The target was the heme-degrading monooxygenase HmoA from Propionivibrio.

Target sequence: MFKVILKRTVPAGKEKELLALVTQLRIGASGQEGYISGETLHNSAKPEEYVVISIWDSEKSWLDWLASEARIAVQTQIDELLGTPTICESYVYPHMTHTV

Starting antibody Fv, numbered sequentially along each chain: VH: QVQLQQSGAELMKPGASVKISCKSTGYIFAYYFTEWIKQRPGHGLEWIGEIFPGFNIINYNEKFKGKATFTADTSSNTAYMQLSSLTFEDSAVYYCARLVKYTKSDSNAYWGQGTSVTVSS VL: DIVMTQSPSSLSASLGGRVTITCKASQDIGNNVGWYQHRPGKGPRLLIHYFKKLQPGIPSRFSGGGSGRDYSFNISNLEPEDIATYYCLQYYSGSTFGGGTKLEIK

All structures and outcomes were computed predictions, not measurements.

Entry for heavy Y31→L + G54→P + I57→L + Y102→K: predicted binding deteriorated sharply from the starting design, which remained the incumbent. Heavy Y31 in CDR-H1 had lain against target I72 and T76 and hydrogen-bonded to D79, while heavy Y102 in CDR-H3 had covered target L63, D64 and A67. The other two positions had only grazed the target. The mutant could not be placed reliably. Removing both tyrosines was a plausible cause, though no substitution was isolated.

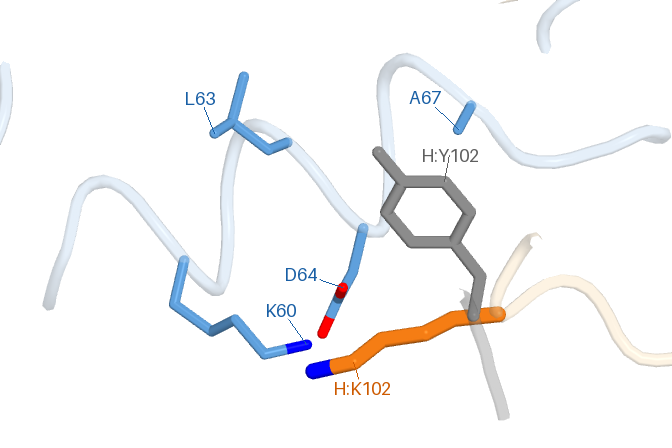
Heavy Y102→K laid onto the earlier pose near target K60, L63, D64 and A67, with the old side chain gray, the new one orange and the target blue. These views use one predicted model apiece and draw its polar contacts as dashes; the text goes by what most predictions agree on, which may be fewer bonds.

Heavy F52→W gave a likely poorer binder than the incumbent and was dropped. In CDR-H2, the phenylalanine had rested on target L66. Tryptophan kept that contact and reached A67, but heavy Y32 lost its packing against target I72. The larger ring may have disturbed its neighbors' fit.

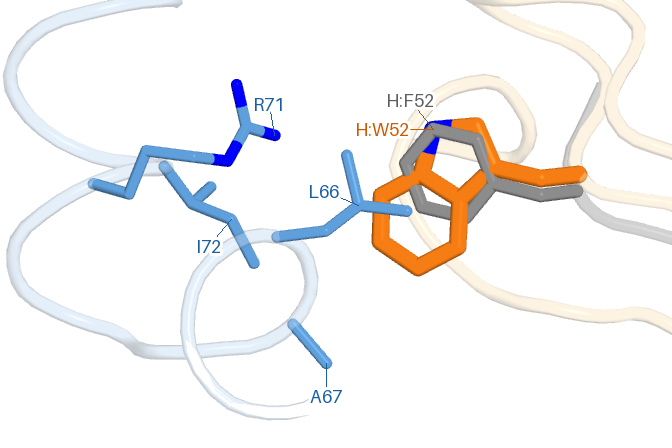
Heavy F52→W with target L66, A67, R71 and I72.

The heavy F55→I mutant was predicted to bind far less tightly and was set aside. This CDR-H2 phenylalanine had bridged target L6 and C88 on strands, W62 and L66 on a helix, and T86 on a loop. Isoleucine kept L66, T86 and C88 but missed L6 and W62. Hydrophobicity alone seemed insufficient without the ring's reach.

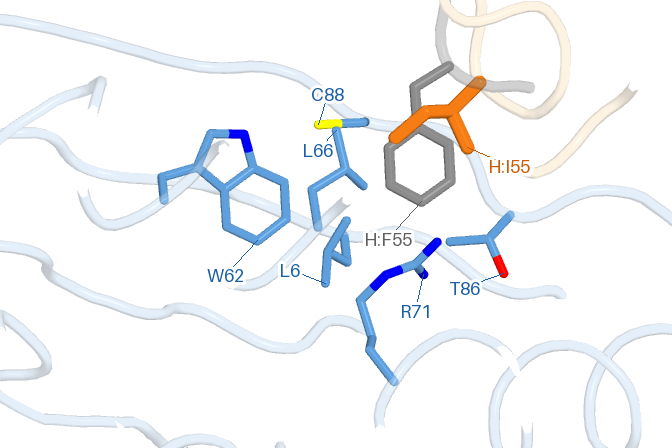
Heavy F55→I with target L6, W62, L66, R71, T86 and C88.

With heavy Y32→L + F52→T + S107→T + light Y91→A, the mutant ranked far below the incumbent in predicted binding and was discarded. The smaller side chains at heavy 32 and 52 only brushed target I72 and L66, where the rings had packed. Heavy F55 gained target R71 but lost L6 and W62, and heavy Y31 lost target T76. Contacts at the other two substituted positions stayed marginal or absent. The aromatic cluster appeared to have loosened, though no single substitution could be blamed.

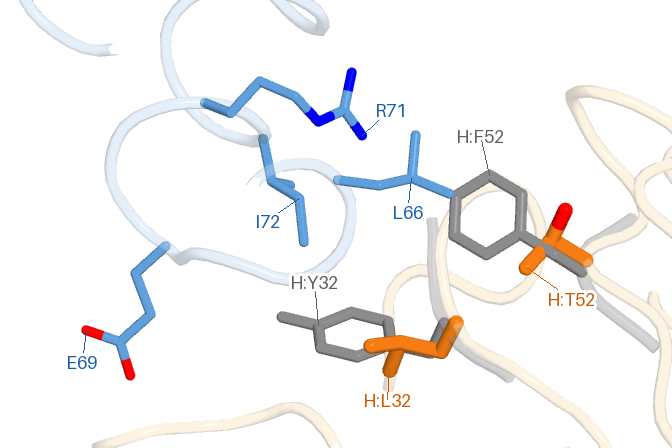
Heavy Y32→L + F52→T with target L66, E69, R71 and I72.

The next mutant carried heavy F55→Y + N56→G + N108→E + light Y92→S. Predicted binding improved, and it became the incumbent. Heavy Y55 retained packing with target L6, L66, T86 and C88, gave up W62, and added hydrogen bonds to R71 and Q75. Heavy K101 also gained a backbone hydrogen bond to target K60. Heavy 56 and 108 made no lasting contact, and light 92 still only grazed target K60. A hydroxyl plausibly suited the polar edge of this hydrophobic site, but all four substitutions shared the credit.

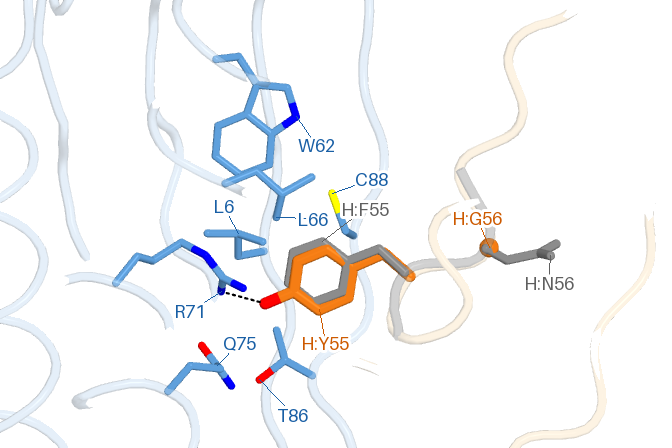
Heavy F55→Y + N56→G with target L6, W62, L66, R71, Q75, T86 and C88.

Entry for heavy T103→V: predicted binding was about unchanged, and threonine stayed. Both of these similarly shaped side chains only skimmed target D64 from CDR-H3, so the hydroxyl seemed to contribute little.

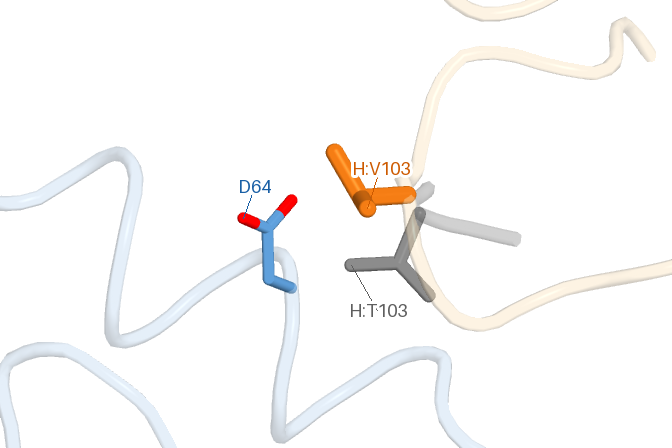
Heavy T103→V with target D64.

Heavy N59→D was likely on par with the incumbent as a binder and was not kept. The CDR-H2 asparagine had lightly touched target E59 and L63. Aspartate made no lasting contact, and heavy F33 lost its packing on target L63. Neither that loss nor a negative charge near target E59 carried an evident cost.

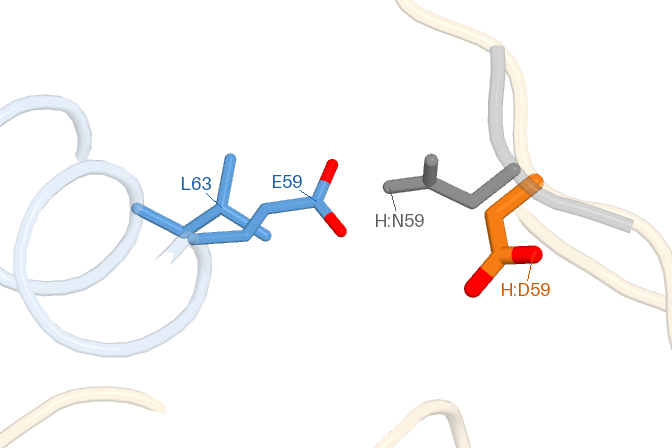
Heavy N59→D with target E59 and L63.

The heavy F33→Y + Y55→N + K101→I + Y102→R mutant was expected to bind far less tightly and was dropped. No dependable pose emerged. Heavy F33 had lain on target L63 and L66, and heavy K101 had made the backbone hydrogen bond to target K60. The rings at heavy 55 and 102 gave way to polar side chains, which probably matched their largely nonpolar sites badly, although the effects could not be separated.

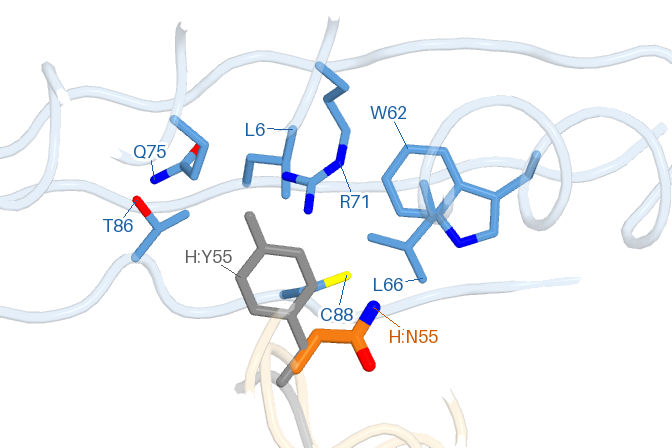
Heavy Y55→N laid onto the earlier pose near target L6, W62, L66, R71, Q75, T86 and C88.

With heavy Y31→F + Y32→F + N59→D + S107→T, the mutant ranked far below the incumbent in predicted binding and was discarded. Its placement on the target was uncertain. In the incumbent, heavy Y31 and Y32 had hydrogen-bonded to target D79 and E69, respectively, and phenylalanine lacked their hydroxyls. Heavy N59→D had been neutral alone, and heavy S107 had only grazed target E69. The missing hydroxyls were therefore the leading suspects, though unproven.

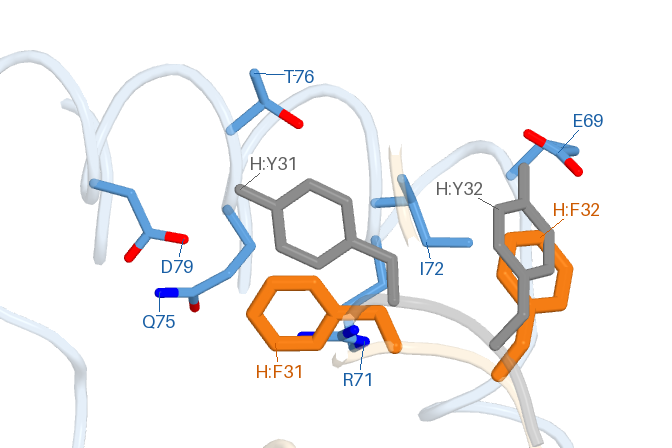
Heavy Y31→F + Y32→F laid onto the earlier pose near target E69, R71, I72, Q75, T76 and D79.

Light S92→P was tried next. The predicted outcome was a steep decline, so serine stayed. The CDR-L3 serine had brushed target K60, whereas proline pressed against L63, and heavy Y55 added packing with target W62, R71 and Q75. However, heavy Y32 lost target I72, and heavy K101 lost its backbone hydrogen bond to target K60. Proline's rigid backbone may have shifted the fit at a cost that extra packing could not repay.

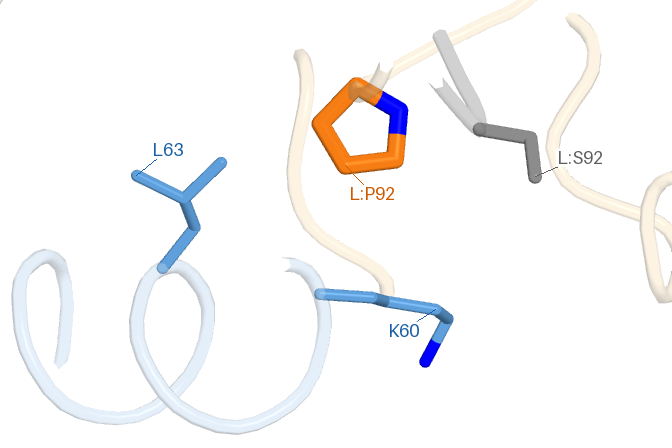
Light S92→P with target K60 and L63, the old binder laid onto the new pose.

Entry for heavy F29→I: predicted binding improved, and the mutant became the incumbent. Neither side chain at this CDR-H1 position made lasting target contact, but heavy Y55 regained target W62. The effect was presumably indirect, perhaps through how the neighboring loops settled.

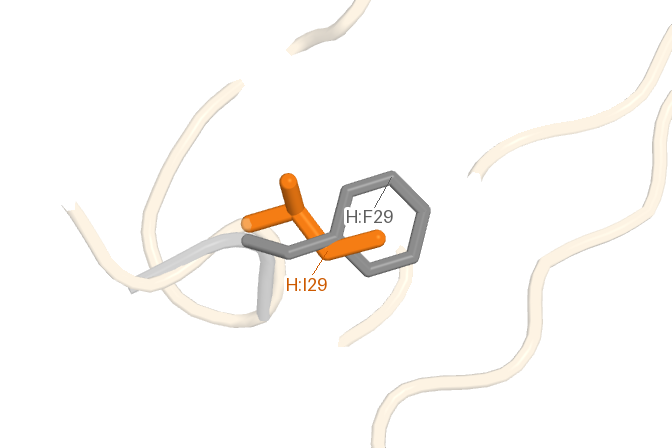
Heavy F29→I, with no target residue close enough to draw.

Heavy A109→D gave a likely better binder and was carried forward. This CDR-H3 position stayed clear of the target before and after, so the contacts did not explain the gain.

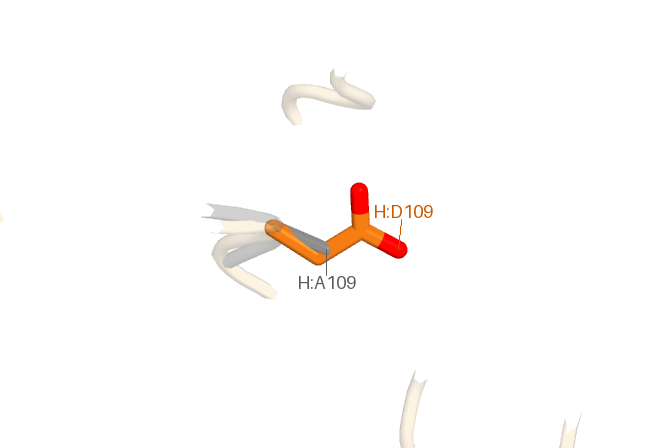
Heavy A109→D, with no target residue near enough to show.

The heavy Y55→T mutant was predicted to bind far less tightly and was set aside. Threonine kept only target C88, losing L6, W62, L66, T86 and the hydrogen bonds to R71 and Q75. Light Y91 also lost a backbone hydrogen bond to target K60 that the incumbent had made. A hydroxyl on a short side chain apparently could not stand in for tyrosine. As with isoleucine, the site seemed to need the ring.

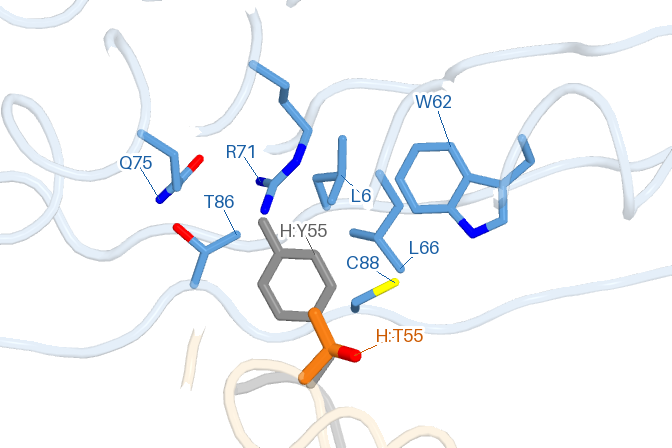
Heavy Y55→T with target L6, W62, L66, R71, Q75, T86 and C88.

With heavy S105→D, the mutant ranked alongside the incumbent in predicted binding, and serine stayed. Neither residue engaged the target from this CDR-H3 position, which probably explained the tolerance for a charge. Heavy Y32 gained packing with target E69, to no clear benefit.

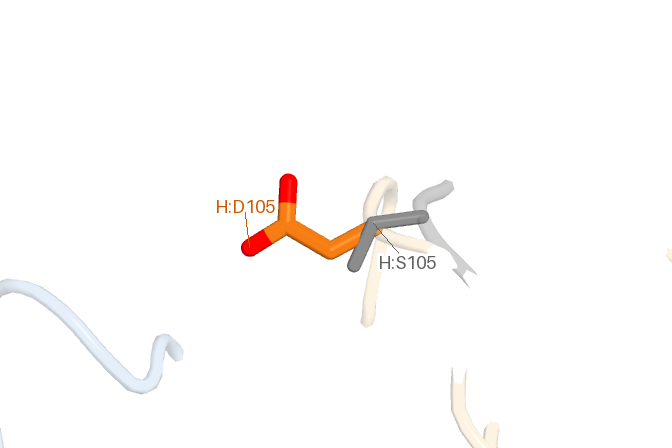
Heavy S105→D, with no target residue close enough to draw.

Heavy F52→K + Y102→I + light N32→D + Y91→P were introduced together. Predicted binding fell steeply, and the incumbent stood. The mutant had no reliable pose. Lysine put a charge where a ring had met target L66, and isoleucine replaced the ring over target L63, D64 and A67. Both light substitutions altered residues that had contacted target K60. Any of these could have contributed.

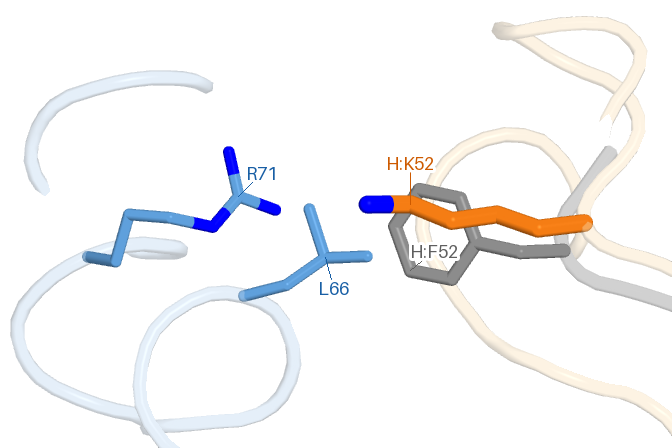
Heavy F52→K laid onto the earlier pose near target L66 and R71.

The best design carried heavy F29→I + F55→Y + N56→G + N108→E + A109→D + light Y92→S. It was predicted to bind far better than the start, with a confidently modelled interface.

Final sequence: VH: QVQLQQSGAELMKPGASVKISCKSTGYIIAYYFTEWIKQRPGHGLEWIGEIFPGYGIINYNEKFKGKATFTADTSSNTAYMQLSSLTFEDSAVYYCARLVKYTKSDSEDYWGQGTSVTVSS VL: DIVMTQSPSSLSASLGGRVTITCKASQDIGNNVGWYQHRPGKGPRLLIHYFKKLQPGIPSRFSGGGSGRDYSFNISNLEPEDIATYYCLQYSSGSTFGGGTKLEIK

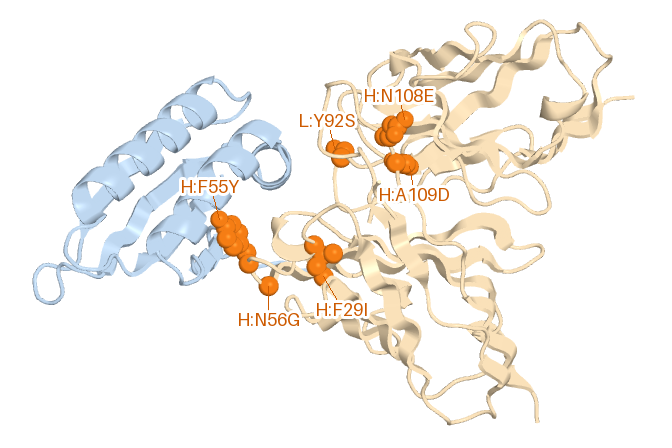
The final complex, with the target pale blue, the binder pale orange and side chains that differ from the start as orange spheres.

The predictions favored aromatic side chains along the target's helical surface, with hydroxyls where polar partners lay nearby. Heavy 55 had the clearest need for a ring. Tyrosine there contacted target L6, W62, L66, T86 and C88 and hydrogen-bonded to R71 and Q75. Heavy F33 and F52 covered target L66, with phenylalanine preferred to tryptophan at heavy 52. Heavy Y31 and Y32 paired packing on target I72 with hydrogen bonds to D79 and E69, and heavy Y102 covered target L63, D64 and A67. Support for heavy 31, 32, 33 and 102 came only from contacts and combined substitutions.

Around this core, target K60 met light N32 and made backbone hydrogen bonds with heavy K101 and light Y91, while heavy K104 formed a salt bridge with target E33. Away from the target, the predictions favored isoleucine at heavy 29 and aspartate at heavy 109, and heavy 59, 103 and 105 tolerated the substitutions tried. They disfavored smaller, nonaromatic residues at heavy 55, extra bulk at heavy 52, proline at light 92, and combinations that stripped several interface rings or hydroxyls at once.